# Recognition of the hyd HECT domain by an antibody Fv

The target is the HECT domain of hyd, an E3 ubiquitin-protein ligase from Drosophila melanogaster.

Target sequence: FNDESSEGPDKLLKFKKWFWSIVEKMNIMERQDLVYFWTGSPALPASEEGFQPLPSVTIRPADDSHLPTANTCISRLYIPLYSSKSILRSKMLMAIKSKNFGFV

Starting Fv: VH: EVQLVQSGAEVKKPGASVKVSCKASGYSIDLFATHWVRQAPGQGLEWIGYIYLFFGRTTYRRKFQGRVTMTADTSTSTVYMELSSLRSEDTAVYYCARLVVLFSLDLEKDYWGQGTLVTVSS VL: DVQVTQSPSSLSASVGDRVTITCRSSQSLSDGDGLNGLSWYLHKPGKAPQLLIYEASNRASGVPDRFSGSGSGTDFTLTISSLQPEDFATYYCQQDLQLPFTFGQGTKVEIK

Backbone model:
């Protein structure tokens, strides 16, 4: 995770644990929606020559009012440092179901 | 507790294939990439490639392209690396690992298998 | 491919010494956000490698504070402030900014 939030490492580690706990409980359709939102690819990656960018995450400053966004060109997910796990869960599910791509 | 346990040492002849297993516990191999790294005798570490099931991505270093195949069985939580057309220079200890990489989704700690010695000799 | 080269290839030191190892990359390892894709590993014979430093300067979980990383761009340094008996090992830098990941040739730290 790239941390643009300026929060300490303990809060970031807790947030990363929230993130994976939520993803682990996603059903197959939700995981596919997340992968599509994050990378722009709903299926297995194209078998093109060369290397694809590793998927990455940037943690944004705390802001419970904004949805996650993504830059699918580089497979980068941008997530505000939400104040609770339940907010993280609801905002992630809302973003991936609306198919709201990151237009930054 | 995160743990990676690899299959035992193998002795092979040139031209044969070897398939090394890596059983993961304490996390889902669906969600985290598995990397393979080797060290030949008297040499440094060499990255081979990775498999990343969550994103449906598998990537091999160019020198191994066409000879290496990485697969996974999520029901047994096991990743496999198969290397074919073995040569004497493929003699090495092979490691599977969950790495911490730039912008990693990992929790700031790497985990490695214990290593599998593959010996290729006539 | 991005090449990383360590210096020195080996060194001899005593317990309590300050040890410095450098890593030079053929290309900048700085990403667009100013983070550097450079890690340091410790490797002992018969053991798996162990991550010490990630993103040039962050200590991995459980790594003692005598280990520190610094540098940016193409030039990076691992410093061991006071060498301990368990620190005699081979150290590797690795770039992870882009695929394929590449390791330095290693620096063997031996007891004097």
């Amino acid at each position: 995770f790239n941390d643009e939030s300026s929060e300490g490492p303990d809060k970031l580690l807790k947030f990363k644990k929230w993130f994976w706990s939520i993803v682990e409980k996603m059903n197959i359709m939700e995981r596919q929606d997340l992968v599509y939102f994050w990378t722009g690819s709903p299926a297995l990656p194209a078998s093109e020559e060369g290397f694809q960018p590793l998927p990455s995450v940037t943690i944004r400053p705390a802001d419970d009012s904004h949805l996650p966004t993504a830059n699918t060109c580089i497979s980068r997910l941008y997530i505000p440092l939400y104040s609770s796990k339940s907010i993280l869960r609801s905002k992630m599910l809302m973003a991936i179901k609306s198919k709201n791509f990151g237009f930054v | 507790e995160v743990q990676l346990v690899q299959s035992g040492a193998e002795v092979k002849k040139p031209g044969a294939s070897v398939k090394v297993s890596c059983k993961a516990s304490g996390y889902s191999i669906d969600l985290f990439a598995t990397h393979w790294v080797r060290q030949a005798p008297g040499q440094g570490l060499e990255w081979i490639g990775y498999i990343y099931l969550f994103f449906g991505r598998t990537t091999y270093r160019r020198k191994f392209q066409g000879r290496v195949t990485m697969t996974a069985d999520t029901s047994t939580s096991t990743v496999y690396m198969e290397l074919s057309s073995l040569r004497s220079e493929d003699t090495a200890v092979y490691y599977c690992a969950r790495l911490v990489v730039l912008f990693s989704l990992d929790l700031e700690k790497d985990y490695w298998g214990q290593g599998t010695l593959v010996t290729v000799s006539s | 491919d991005v090449q990383v080269t360590q210096s020195p290839s080996s060194l001899s030191a005593s317990v309590g010494d300050r040890v410095t190892i450098t890593c030079r990359s053929s290309q900048s390892l700085s990403d667009g956000d100013g983070l550097n894709g450079l890690s340091w590993y410790l490797h002992k014979p018969g053991k798996a490698p162990q991550l010490l430093i990630y993103e040039a300067s962050n200590r991995a979980s459980g790594v003692p504070d005598r280990f520190s990383g610094s540098g940016s761009g193409t030039d990076f340094t691992l410093t061991i402030s006071s060498l301990q008996p368990e620190d005699f090992a081979t150290y590797y830098c690795q770039q992870d900014l882009q695929l394929p990941f590449t390791f330095g040739q290693g620096t063997k730290v031996e007891i004097k």

The site combines a largely hydrophobic helical surface (W20, V35, W38), a loop carrying F51 and L54, and a strand through S56 and V57. K16, R31 and R76 supply positive charges.

Binder residues are marked HC (heavy chain) or LC (light chain), and unmarked residues are the target's. Numbering is sequential along each chain, not by an antibody scheme. All structures and binding outcomes here come from prediction rather than measurement.

## Trial 1: HC F to L at position 54

For this binder, the substitution is predicted to help binding. In CDR-H2, the ring of HC F54 lies against V23, R31, L34, V35 and W38. Leucine keeps only V35 and adds W20, so the smaller, branched side chain may fit the helical surface more comfortably despite covering less. This design becomes the baseline.

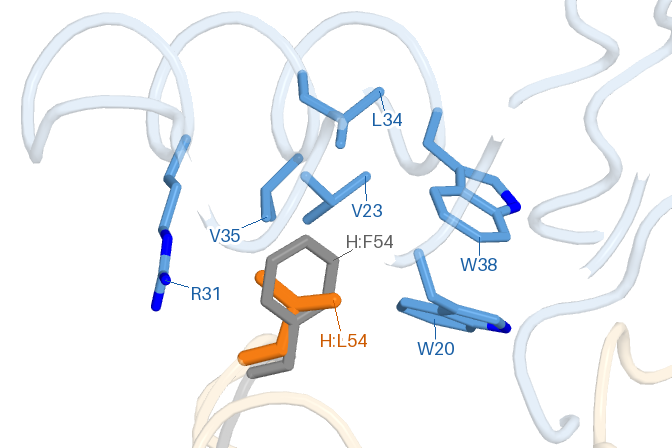
HC F (gray) to L (orange) at position 54, with target W20, V23, R31, L34, V35 and W38 (blue). The close-ups each come from a single predicted structure, whose polar contacts are dashed; a bond that most other predictions lack is treated as absent in the text.

## Trial 2: HC Y to K at position 50 and L to M at 54; LC P to W at 100

If these substitutions go ahead, the baseline remains by far the better predicted binder. HC Y50 normally rests on L54, HC L54 on W20 and V35, and LC P100 on F51. The variant cannot be placed reliably, so it is only a guess that charge or bulk disturbs these nonpolar contacts. It is discarded.

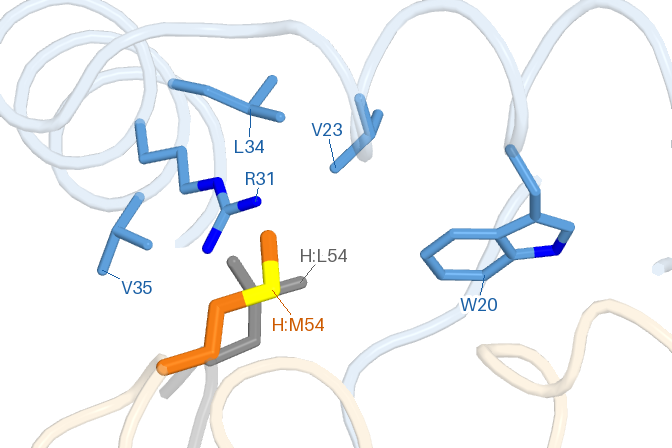
HC L to M at position 54, with target W20, V23, R31, L34 and V35.

## Trial 3: HC L to G at position 102 and E to D at 108; LC S to T at 30

With these substitutions, predicted affinity rises. In CDR-H3, HC G102 grazes L54 and P55 where leucine has no lasting partner, and HC D108 keeps the L13 contact. LC position 30 stays off the target, while HC L54 gains R31. These small changes do not clearly explain the improvement. All three substitutions enter the baseline.

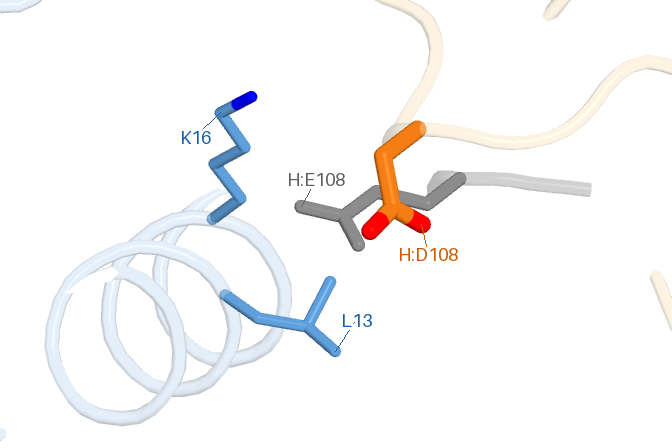
HC E to D at position 108, with target L13 and K16.

## Trial 4: HC T to I at position 58; LC G to I at 32 and D to Y at 96

If we introduce these substitutions, we see steady predicted binding. Where HC T58 only brushes A46, isoleucine packs against S47 and hydrogen-bonds to it through the backbone. LC I32 newly reaches I74, and LC position 96 stays unengaged. Losses elsewhere, including the HC L105 hydrogen bond to W20, may cancel these gains. The baseline stands.

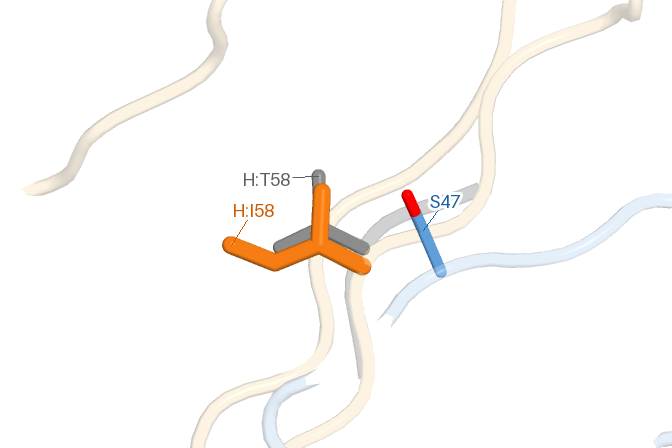
HC T to I at position 58, with target S47.

## Trial 5: HC G to L at position 102 and K to F at 109; LC D to N at 96

Consider these three together: they hardly change predicted binding. HC position 102 trades light contact with L54 and P55 for light contact with S56, and the other two remain unengaged. The pose shifts, adding polar links to A46, E48 and E49 but losing packing on L13, R31 and W38, apparently an even exchange. None is kept.

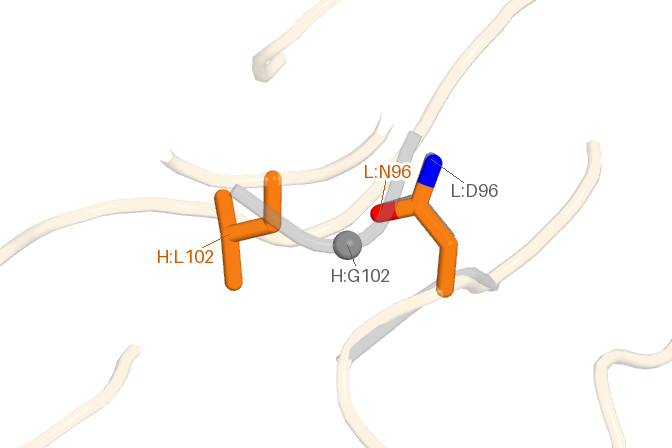
HC G to L at position 102 and LC D to N at 96, with the old binder laid onto the new pose.

## Trial 6: HC D to E at position 106

The short version for this substitution: likely no change in predicted binding. HC D106 skims F1, whereas HC E106 hydrogen-bonds to K16 through its backbone. The shifted pose loses hydrogen bonds to P53 and W20, perhaps offsetting the new one. The baseline keeps aspartate.

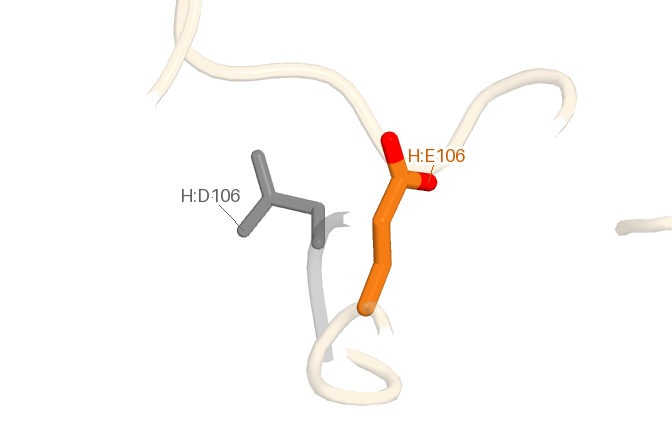
HC D to E at position 106, with no target residue near enough to draw.

## Trial 7: HC G to L at position 102 and L to E at 107; LC L to I at 35

For this binder, the set is predicted to be binding-neutral. HC L107 lies along L13, K16 and K17, but glutamate scarcely reaches L13. HC L102 settles against S56, which may compensate, while LC position 35 remains marginal near R76. The baseline is unchanged.

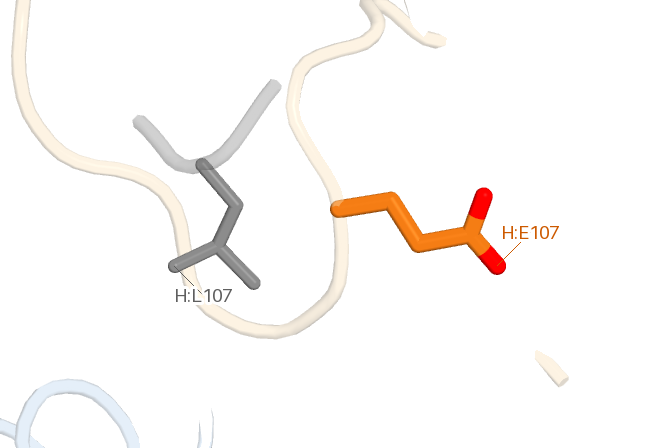
HC L to E at position 107, with the old binder laid onto the new pose.

## Trial 8: HC L to F at position 54, G to V at 102 and D to E at 108

If these go ahead, the baseline is roughly matched in predicted binding. In a shifted pose, HC F54 exchanges W20 for V23 and L34, HC V102 loses glycine's faint contacts, and HC E108 adds a salt bridge to K16. Leucine's earlier advantage at HC position 54 may therefore depend on context. The baseline stays.

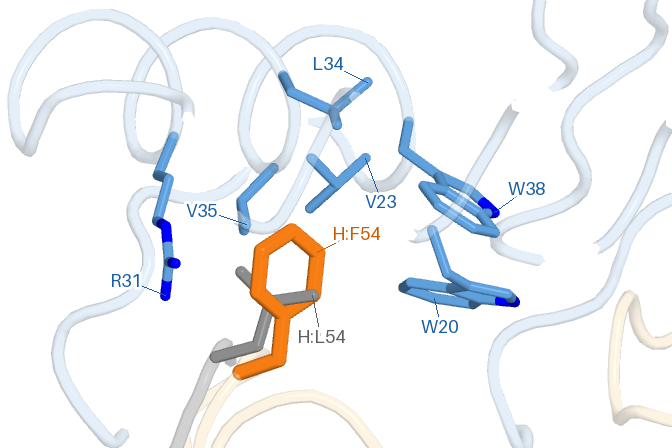
HC L to F at position 54, with target W20, V23, R31, L34, V35 and W38.

## Trial 9: HC D to E at position 30, L to W at 31 and D to W at 108

With these substitutions, predicted affinity falls sharply. HC E30 preserves the R31 salt bridge, HC W108 still meets L13, and HC W31 adds V23 and R31 to leucine's W20 and E24. Yet the pose moves, and W20 loses both its packing with HC L54 and its hydrogen bond to HC L105. The bulky indoles plausibly crowd the helices, though neither is tested alone. The set is dropped.

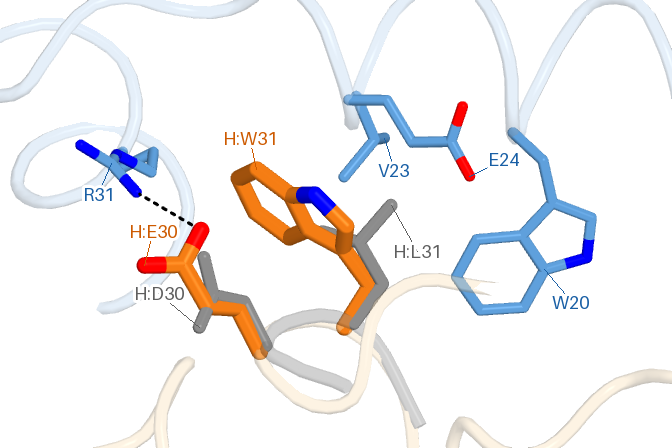
HC L to W at position 31 and D to E at 30, with target W20, V23, E24 and R31.

## Trial 10: HC R to Q at position 57, F to I at 103 and L to Y at 105

Introducing these leaves modelled binding steady. HC Q57 gives up arginine's hydrogen bonds to Q52 and P53 and rests on L44 and P55. HC I103 moves from S56 to T58 and bonds to K16 through its backbone. HC Y105 retains all of leucine's contacts, suggesting room for a ring between W20 and the strand. None is carried forward.

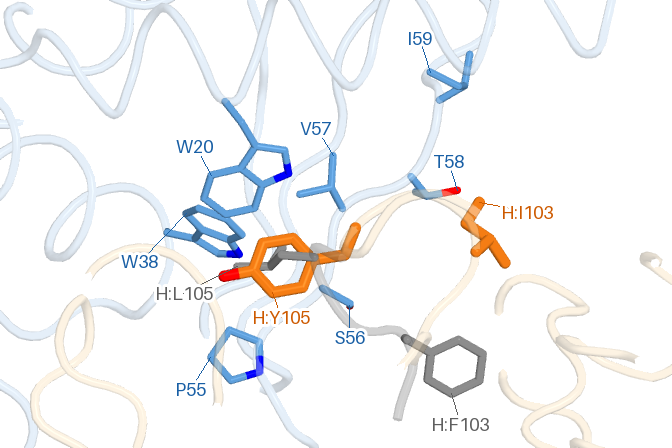
HC L to Y at position 105 and F to I at 103, with target W20, W38 and P55 through I59.

## Trial 11: LC G to I at position 32

Take this substitution alone: predicted binding is about the same. Glycine has no regular partner, and isoleucine only brushes I74, probably burying too little surface to matter. The baseline keeps glycine.

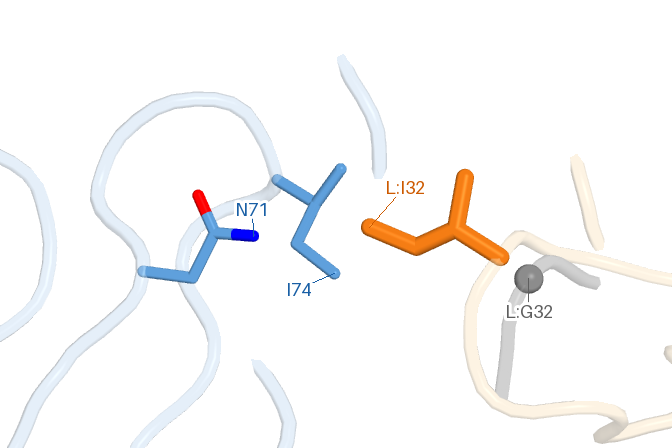
LC G to I at position 32, with target N71 and I74.

## Trial 12: HC S to K at position 28, F to I at 55 and L to Q at 107

In short, the prediction is much worse binding. In the baseline, HC S28 grazes E24, HC F55 nests among V35, W38, T39 and P55, and HC L107 covers L13, K16 and K17. The variant has no trustworthy pose. Since trial 7 tolerates a polar residue at HC position 107, losing the HC F55 ring is a plausible but unproven cause. The set is discarded.

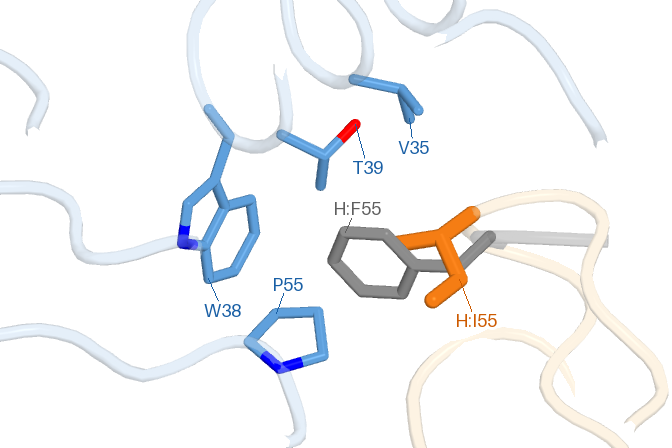
HC F to I at position 55, with target V35, W38, T39 and P55.

## Trial 13: HC T to I at position 58 and D to E at 106; LC G to I at 32

For this binder, the combination is predicted to help binding. HC I58 turns threonine's glancing contact into packing on A46 and S47, with backbone hydrogen bonds to S47 and E49. HC E106 leaves F1 for a backbone bond to K16, and LC I32 edges up to I74. Elsewhere, HC F103 gains W20 and LC D33 gains Y78, although HC L105 loses W38 and its bond to W20.

Each substitution has appeared in a neutral trial, so the benefit seems to depend on combining them. All three enter the baseline.

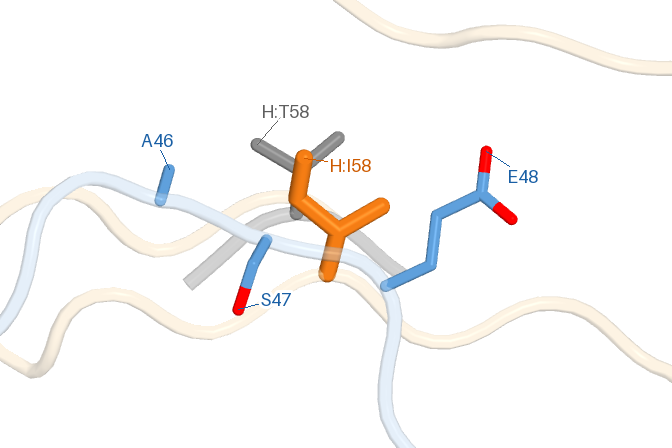
HC T to I at position 58, with target A46, S47 and E48.

## Trial 14: HC E to A at position 106

If this goes ahead, the baseline is expected to be matched as a binder. Alanine makes the same backbone hydrogen bond to K16, suggesting that the carboxylate is dispensable. The baseline keeps glutamate.

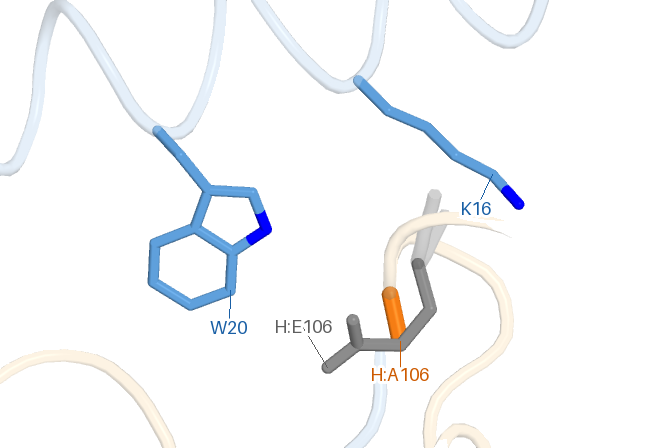
HC E to A at position 106, with target K16 and W20.

## The resulting design and what the target favors

The best design is that of trial 13, with HC L54, I58, G102, E106 and D108, and LC T30 and I32. It is predicted to bind far better than the start, with moderate confidence in the modelled interface.

Final Fv: VH: EVQLVQSGAEVKKPGASVKVSCKASGYSIDLFATHWVRQAPGQGLEWIGYIYLLFGRITYRRKFQGRVTMTADTSTSTVYMELSSLRSEDTAVYYCARLVVGFSLELDKDYWGQGTLVTVSS VL: DVQVTQSPSSLSASVGDRVTITCRSSQSLTDIDGLNGLSWYLHKPGKAPQLLIYEASNRASGVPDRFSGSGSGTDFTLTISSLQPEDFATYYCQQDLQLPFTFGQGTKVEIK

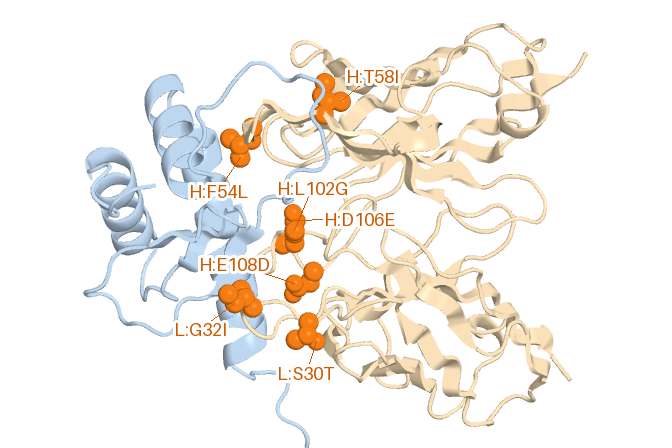
The final complex, with the target pale blue, the binder pale orange and side chains that differ from the start as orange spheres.

The predictions favor closely fitted hydrophobic side chains on the helices: leucine at HC 31, leucine or in some contexts phenylalanine at HC 54, and probably an aromatic ring at HC 55. On the loop, HC Y50 covers L54, LC L99 and P100 cover F51, and HC I58 combines nonpolar packing with backbone pairing. Acidic HC D30 meets R31, while LC D31 and D33 meet R76.

CDR-H3 holds S56, V57 and K16 largely through its backbone, with nonpolar packing from HC F103 and L105, and it tolerates varied side chains at HC 102 and 106.

The predictions disfavor paired tryptophans at HC 31 and 108, and the sets that replace HC F55, or HC Y50 together with LC P100, though no single culprit is isolated. Extra contacts alone are a poor guide, and substitutions that appear neutral can be worth testing together.